Engineer: The target is bacterial glucokinase: MRMKENLIGIDIGGTKCAVSYGRWEADELVVVDKIRFATTEVNETIGRICQSVSQMLDKYQLNRENTRGIGISCGGPLSSQKGIIMSPPNLIGWDNVSIVKTIEELTHIPTHLQNDANACALAEFRFGAGRGSRNMVFLTLGTGLGAGIIIDGKLYSGTNDNAGEVGHIRLADFGPVGYGKKGSFEGFTSGGGIAQIACSLIMEQWQQGNRVSWCEYGGLDKVTTRLVAEQATKGDAVARHAFDIAAEYLGRGLAILIDTLNPEVIVIGSIFTRCEHLLRPRMQQVIDREALSCSRQVCVVKRAALDEQIGDYAALSVALV

The starting minibinder is: MDDDDWTVEEAFELFLPQFTAYEKYGYLDNVTERDIVNYIRRLAYDLSKEEAREIVERLYRNL

Modelled complex:
């Protein structure tokens, strides 16, 4: 009898939180139920988390004896070992929050905390594009660049939970700003970075006396990465050039990871999932040029497989420690 | 395109409860409009600067 197939997941996001109940059977995960609510003030939100966890436990008759664990996914910085959230930029007021202690005292169920990129890496590794691998890197190209690293089948979180902060790597002496650093991996490849690149190229066109049909003079504040992607897909040369620059530096960053970690799969989510057609050709050309040949030949770059459910799968995967 | 396309209205509805709580607890006392625009764009990266400013203006009218 498998009494410990039940899992609780807590996804703490900057704008919304979710508490999910999942069952893990035969290496498949089924999300049975989910409670969602807005992220508000820290104490209100923790109270709502605790209420939602208690509701879930009561509804499904869950307790220490039949529940494998509770997983918490949250943006960093945090300490997974101490179970403490440490002032994430996207969670105002969450200063040294002992969230694991709070949930364990409430439930008496073993509870684990991981940063959101690591949680997503675990999800893709167990249930997504990384299934069957042992050495995997997960990347997400959203507001910033998050990453999680799987080595020999296990998450590598680093000495102080900062493994995978590869967005901070400087790829050029000058370039878009990301992670507080000009020319960083995050600066070239994140949503904000691609928009910065596009704005620079548009200004260059204006200074040359050229018009950009989708961005009138003075309209830089309307530029988004989605707009740039739409125009690039339609064949606009300026928009396409912005994505070619992003793809170049994506490839350079991935080559560093291939050379350093020798992974068999790199899984990329968020912007890459929607914009793969704009990024992959140049990115792959750069990888082929820059990465160590023997490591490159055993590495495949895949788009992330988990879609809208990634948050739930991520939090539940943390419960599986 | 549709899943990541928060309209200004949808984003406003998402941020209103959060900023109502922030105002109540004094979190906005020393925060500039530019700080809030940057924060909103960090959480909803598909919003333009113009769209984020519109949301901030609406938030202030409702706080």
């Amino acid at each position: 009898m498998r009494m410990k197939e039940n899992l609780i997941g807590i996804d703490i996001g900057g704008t919304k939180c979710a508490v999910s109940y999942g069952r893990w059977e035969a290496d498949e995960l089924v999300v049975v139920d989910k409670i969602r609510f807005a992220t508000t003030e820290v104490n209100e939100t923790i109270g709502r988390i605790c209420q939602s966890v208690s509701q879930m436990l009561d509804k499904y008759q869950l307790n220490r004896e039949n529940t494998r664990g509770i997983g918490i996914s949250c943006g960093g910085p945090l300490s997974s070992q101490k179970g403490i959230i440490m002032s994430p930029p996207n969670l105002i007021g969450w200063d040294n929050v002992s969230i694991v202690k709070t949930i364990e005292e409430l439930t008496h169920i073993p509870t684990h905390l991981q940063n959101d990129a690591n949680a997503c890496a675990l999800a893709e590794f167990r249930f997504g594009a990384g299934r069957g691998s042992r050495n995997m890197v997960f990347l997400t190209l959203g507001t910033g660049l998050g990453a999680g690293i799987i080595i020999d089948g296990k998450l590598y979180s680093g000495t102080n939970d900062n493994a995978g902060e590869v967005g901070h790597i400087r790829l050029a002496d000058f370039g878009p700003v990301g992670y507080g650093k000009k020319g960083s991996f995050e600066g070239f490849t994140s949503g904000g970075g691609i928009a910065q690149i596009a704005c620079s190229l548009i200004m260059e066109q204006w200074q040359q006396g050229n018009r950009v049909s989708w961005c009138e003079y003075g309209g830089l504040d309307k530029v988004t990465t989605r707009l740039v992607a739409e125009q690039a897909t339609k064949g606009d040369a300026v928009a396409r050039h912005a994505f070619d620059i992003a793809a170049e530096y994506l490839g350079r960053g991935l080559a560093i990871l291939i050379d350093t970690l020798n992974p068999e799969v790199i899984v990329i989510g968020s912007i890459f999932t929607r914009c793969e057609h704009l990024l992959r050709p140049r990115m792959q050309q750069v990888i082929d040029r820059e990465a160590l040949s023997c490591s490159r030949q055993v590495c495949v770059v895949k788009r992330a497989a988990l879609d809208e459910q990634i948050g739930d799968y991520a939090a539940l995967s943390v419960a599986l420690v | 395109m549709d899943d990541d396309d928060w309209t200004v209205e949808e984003a406003f509805e998402l941020f209103l409860p959060q900023f109502t709580a922030y105002e109540k607890y004094g979190y906005l006392d020393n925060v500039t409009e530019r700080d809030i625009v940057n924060y909103i764009r960090r959480l909803a990266y598909d919003l333009s600067k113009e769209e984020a400013r519109e949301i901030v203006e609406r938030l202030y009218r409702n706080l």

Analyst: All structures and outcomes here are a model's predictions, plausible but unconfirmed by experiment.

Engineer: The first mutant makes M1K, S48K and K49Y in the binder. M1 has no steady contact, loop residue S48 lies against target K222, and K49 in helix 3 hydrogen-bonds to target D221, backbone to backbone. What happens?

Analyst: The predicted effect is strongly negative, and the model cannot place the binder reliably. A lysine beside target K222 may be repelled, but the three substitutions cannot be separated.

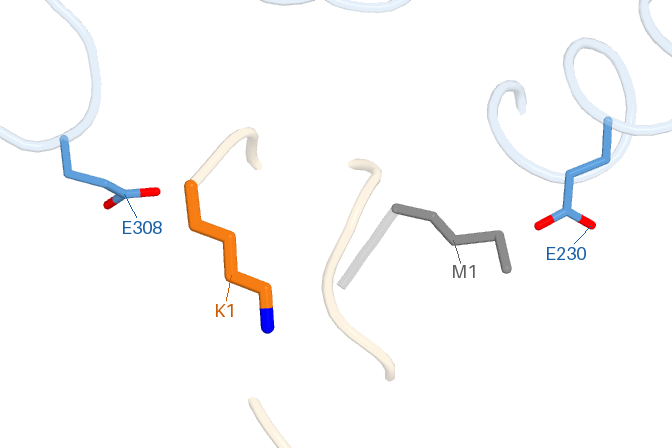
Binder M1K near target E230 and E308, overlaid on the earlier pose, with the old side chain gray, the new one orange and target residues blue. In every panel, a dashed line is a polar contact in that particular model; the text goes by what most predictions agree on, which may be fewer bonds.

Engineer: What about M1L with Y22K? Y22, in helix 1, rests on target I92.

Analyst: Again the prediction is strongly negative, with no dependable pose. Lysine plausibly makes a poor partner for the hydrophobic I92, though M1L could contribute.

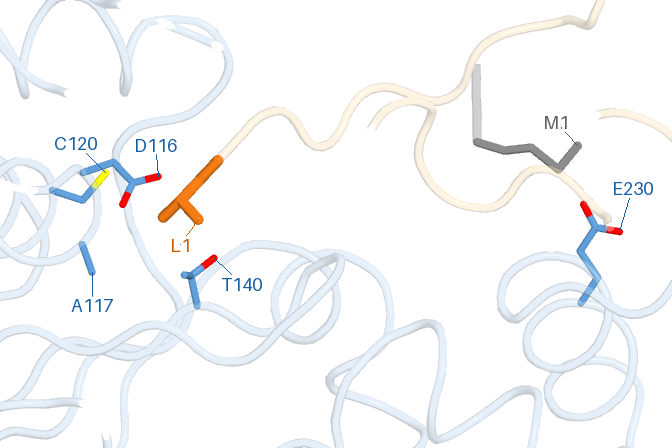
M1L overlaid on the earlier pose, near target D116, A117 and C120.

Engineer: Take F15L, Q18T and E50H. In helix 1, F15 touches target T15, and Q18 hydrogen-bonds to the target backbone at G14 and T39. E50 meets target D221 and K222.

Analyst: The predicted effect is neutral, so the starting design stays. L15 and H50 keep the same partners, while T18 retains the T39 bond but not the one to G14. A few contacts elsewhere go, but the preserved ones apparently suffice.

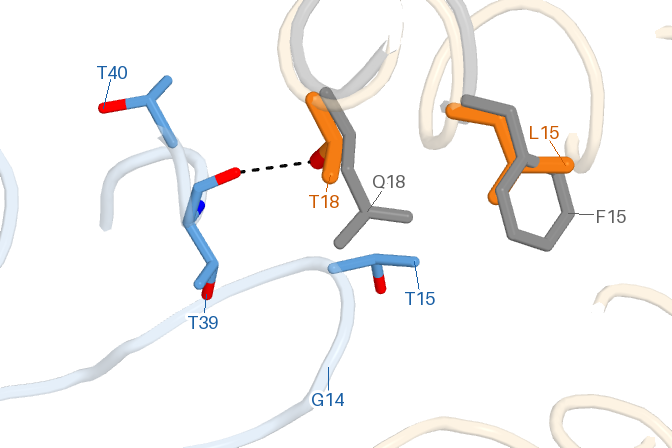
Q18T and F15L beside target G14, T15, T39 and T40.

Engineer: And Q18N with L43Y? Besides Q18's backbone partners, this involves target G14, T15 and N90, which L43 contacts from helix 2.

Analyst: This pair has a large negative predicted effect and leaves the pose uncertain. Tyrosine may be too bulky for that space, or asparagine poorly shaped to make glutamine's bonds.

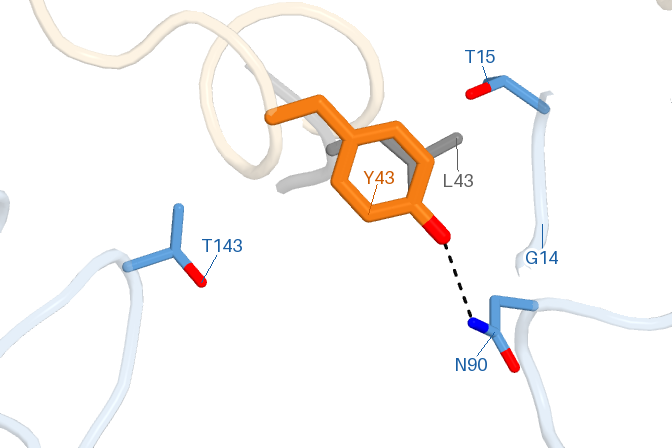
L43Y among target G14, T15, N90 and T143.

Engineer: How do R42F, K49R and E50A fare? R42, in helix 2, hydrogen-bonds to target P89, N90 and T143. K49 and E50 hold target D221 through their backbones.

Analyst: The predicted effect is positive, making this the best design so far, and all three carry forward. F42 lies against P89, N90 and T143, keeping its backbone bond to T143. R49 and A50 still hold D221. The ring may suit the proline surface, and alanine removes a negative charge near D221, but neither is tested alone.

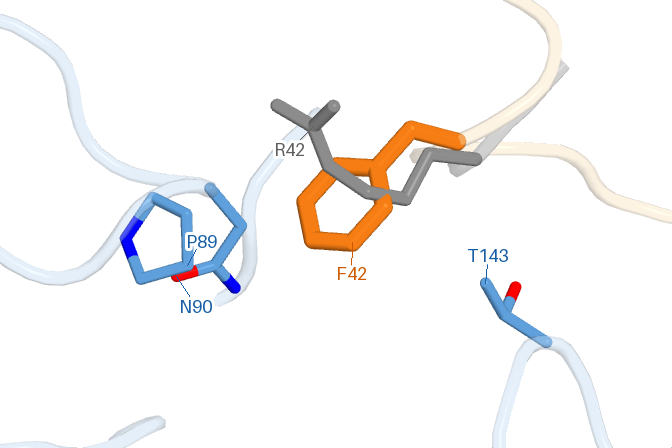
R42F beside target P89, N90 and T143.

Engineer: On that design, consider P17D, L43I and A50V. P17, in helix 1, touches target A38, while L43 and A50 have the partners already described.

Analyst: Together they are strongly negative in the prediction. D17 still touches A38, but I43 loses target G14 and V50 loses the backbone bond to D221. Binder D46 also gives up its bond to target R226's backbone. Both isoleucine and valine branch close to the backbone, which may fit these helical sites badly.

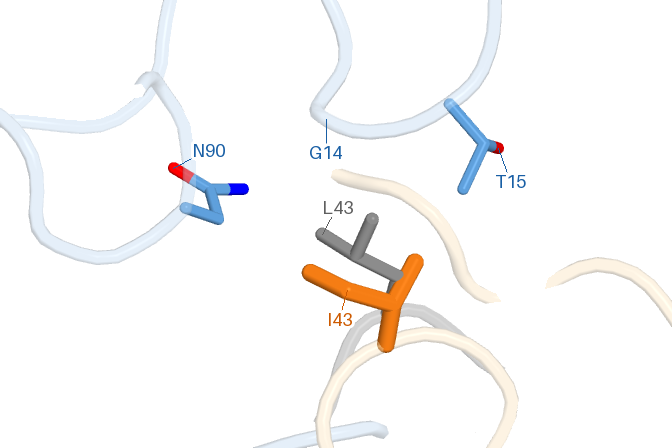
L43I beside target G14, T15 and N90.

Engineer: What of K24H and Y45R? K24, in helix 1, forms a salt bridge with target E44. Loop residue Y45 contacts target G142, T143, G191 and I271 and hydrogen-bonds to R274.

Analyst: The model predicts a large negative effect. H24 has no lasting contact, and R45 retains only T143. Mostly uncharged histidine is a poor stand-in for lysine, and arginine probably cannot cover the glycine-rich surface as a flat ring does.

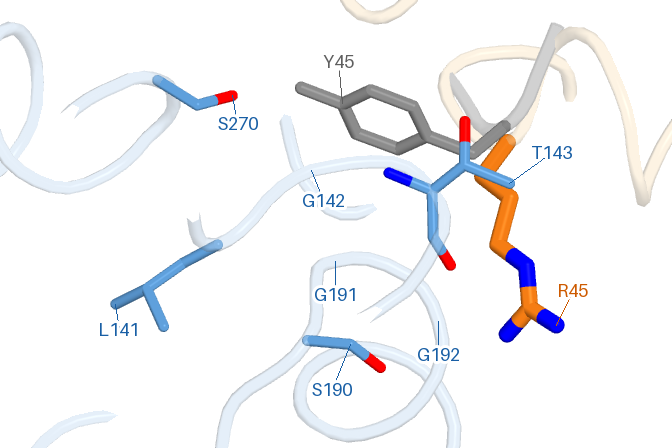
Y45R near target G142, T143 and G191.

Engineer: Suppose we take D3M, Y25M and L47I. D3 touches target R274, and L47 grazes target T224, both from loops. Y25, in helix 1, rests on target E41 and E44, hydrogen-bonding to the latter.

Analyst: The predicted effect is plainly negative. M3 and I47 only skim those partners. M25 keeps E41 but loses E44, and binder K24's salt bridge goes too. Methionine has no hydroxyl to offer the glutamate, which may account for part of the decline.

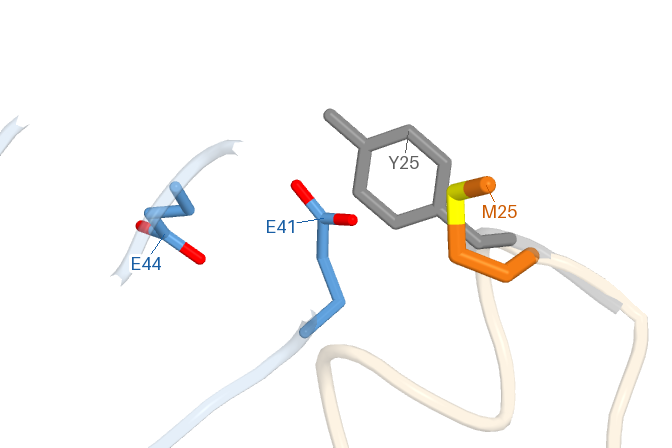
Y25M beside target E41 and E44.

Engineer: How about Y22L and D46S? Y22 rests on target I92, and loop residue D46 has a salt bridge and a hydrogen bond with target R226.

Analyst: That comes out negative in the prediction. L22 still meets I92, but S46 merely brushes target T224, and binder K24's bridge disappears. Losing the charge that pairs with R226 is a likely cause.

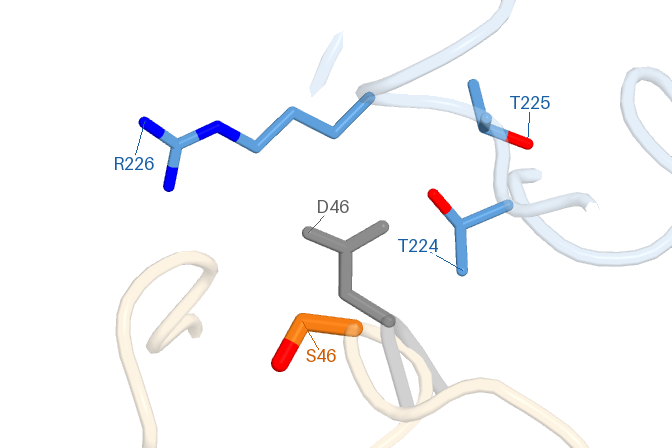
D46S near target T224, T225 and R226.

Engineer: Now L14S, L43S and Y45N. L14, in helix 1, grazes target T15. L43 sits against target G14, T15 and N90, and Y45 covers the patch around target G142.

Analyst: A negative effect is predicted. S14 has only glancing contacts, S43 hardly reaches N90, and N45 keeps just target T143. These small polar side chains probably leave too much surface uncovered.

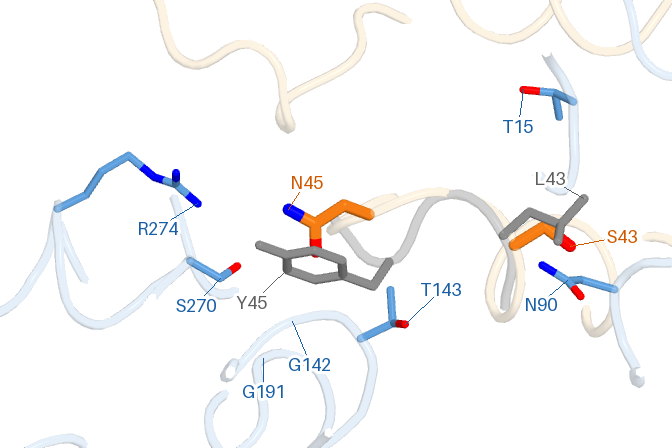
Y45N and L43S near target T15, N90, G142 and T143.

Engineer: What do W6L, Y25K and Y45G do? Loop residue W6 has no stable partner, Y25 engages target E41 and E44, and Y45 covers that same patch.

Analyst: Their predicted effect is strongly negative, and the binder shifts position. L6 and G45 just brush target T15 and T143, respectively. K25 finds no steady partner despite the nearby glutamates, suggesting that opposite charge cannot replace the ring and its hydroxyl.

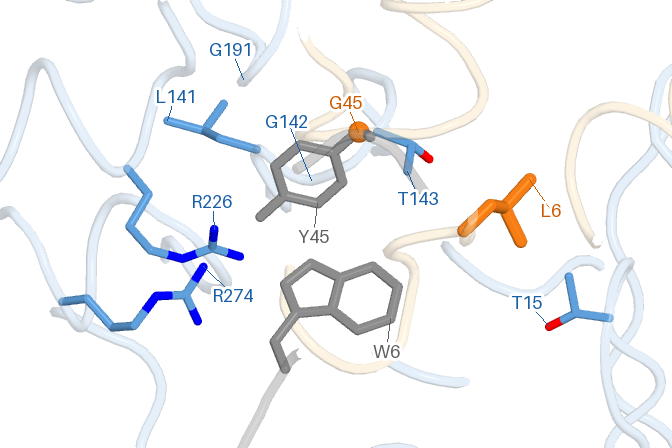
Y45G and W6L near target T15, G142, T143 and G191.

Engineer: Consider Y39W with L47Q. Y39, in helix 2, touches target I92 and hydrogen-bonds to target N90's backbone. L47 has only its light contact with target T224.

Analyst: The predicted effect is large and negative, with no trustworthy placement. Tryptophan is larger and lacks the hydroxyl, so it may not fit that loop, though L47Q could share responsibility.

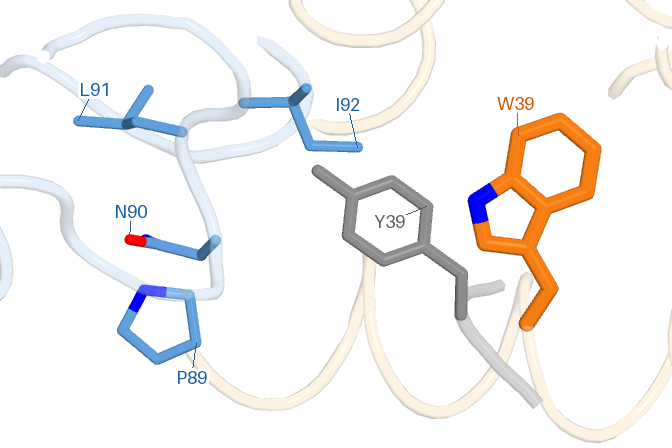
Y39W overlaid on the earlier pose, beside target P89, N90, L91 and I92.

Engineer: And D3E, Y45L and S48D? D3 touches target R274, Y45 spans target G142 to R274, and S48 lies against target K222.

Analyst: Strongly negative is the prediction, and the model settles on no convincing pose. Aspartate beside K222 looks complementary, but any benefit is hidden. Losing the Y45 ring is a recurring suspect, although it is never changed alone.

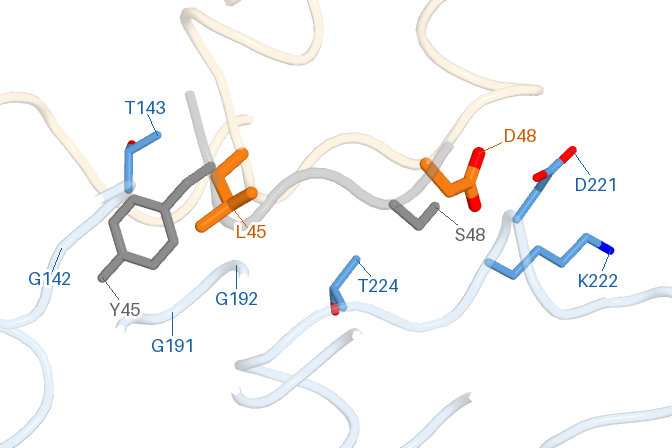
Y45L and S48D near target G142, T143, D221 and K222.

Engineer: What about P17E and L47M? P17 rests on target A38, and L47 grazes target T224.

Analyst: The predicted effect is positive, and both are kept in the new best design so far. E17 contacts target A38 and T40 and forms a salt bridge with target R48, while M47 has no steady partner. Binder L14 gains target K16 and A38, though F42 and Y45 lose target T143. Glutamate's reach may explain the gain, since the shorter aspartate made no such bridge. Removing proline may also steady the helix.

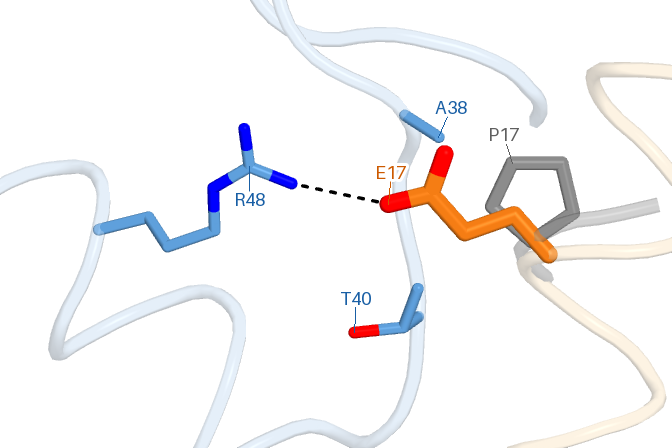
P17E beside target A38, T40 and R48.

Engineer: From there, take R41K and D46G. R41, in helix 2, skims target T143. D46 now contacts target T224, T225 and R226, including the salt bridge.

Analyst: The effect is predicted to be strongly negative, and the pose moves. K41 has no lasting contact, and G46 only brushes T224. Binder D5 picks up a bridge to R226, apparently without compensating. As with serine, this suggests that position 46 needs its carboxylate.

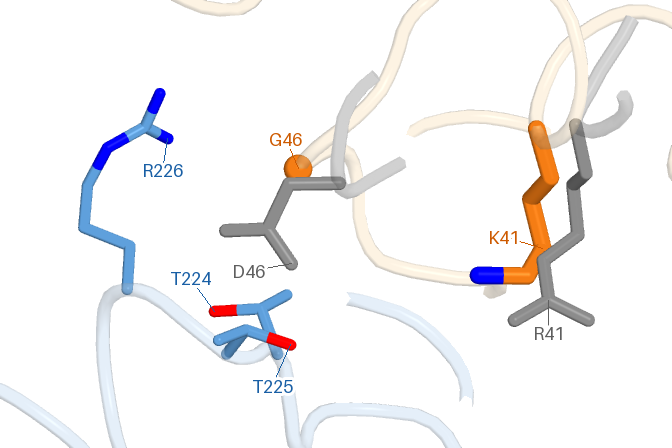
D46G and R41K near target T224, T225 and R226.

Engineer: How do E17I, Y25K and Y39R compare? E17 pairs with target R48, Y25 bonds to target E44, and Y39 meets target N90 and I92.

Analyst: They have a strongly negative predicted effect. I17 keeps only target A38, and K25 only target E41. R39 retains the N90 backbone bond but loses I92, and binder K24's bridge breaks. Several losses probably add up.

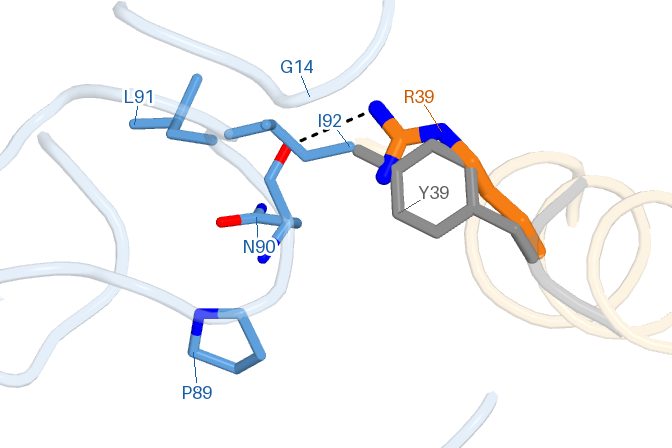
Y39R near target P89, N90, L91 and I92.

Engineer: Which design is best overall?

Analyst: The one carrying P17E, R42F, L47M, K49R and E50A, predicted to be far better than the start, with a confidently modelled interface: MDDDDWTVEEAFELFLEQFTAYEKYGYLDNVTERDIVNYIRFLAYDMSRAEAREIVERLYRNL

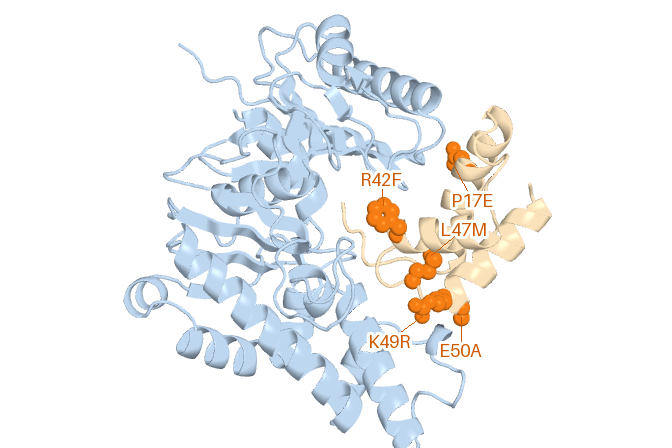
The final complex, with the target pale blue, the binder pale orange and the side chains that differ from the start as orange spheres.

Engineer: What does this target want from a binder?

Analyst: The predictions favor three charge pairs: binder E17 with target R48, binder K24 with target E44, and binder D46 with target R226. They also favor aromatic rings at binder positions 22 and 39 against target I92, 25 against E44, 42 against P89, and 45 against G142. Leucine suits position 43, beside target G14, T15 and N90. Binder Q18 bonds to the target's backbone, while the backbones of binder 49 and 50 hold target D221.

The predictions discourage removing those charges, trading the tyrosines for small or positively charged residues, reshaping L43, or putting valine at 50. Because every mutant combines substitutions, each single-position preference remains an inference.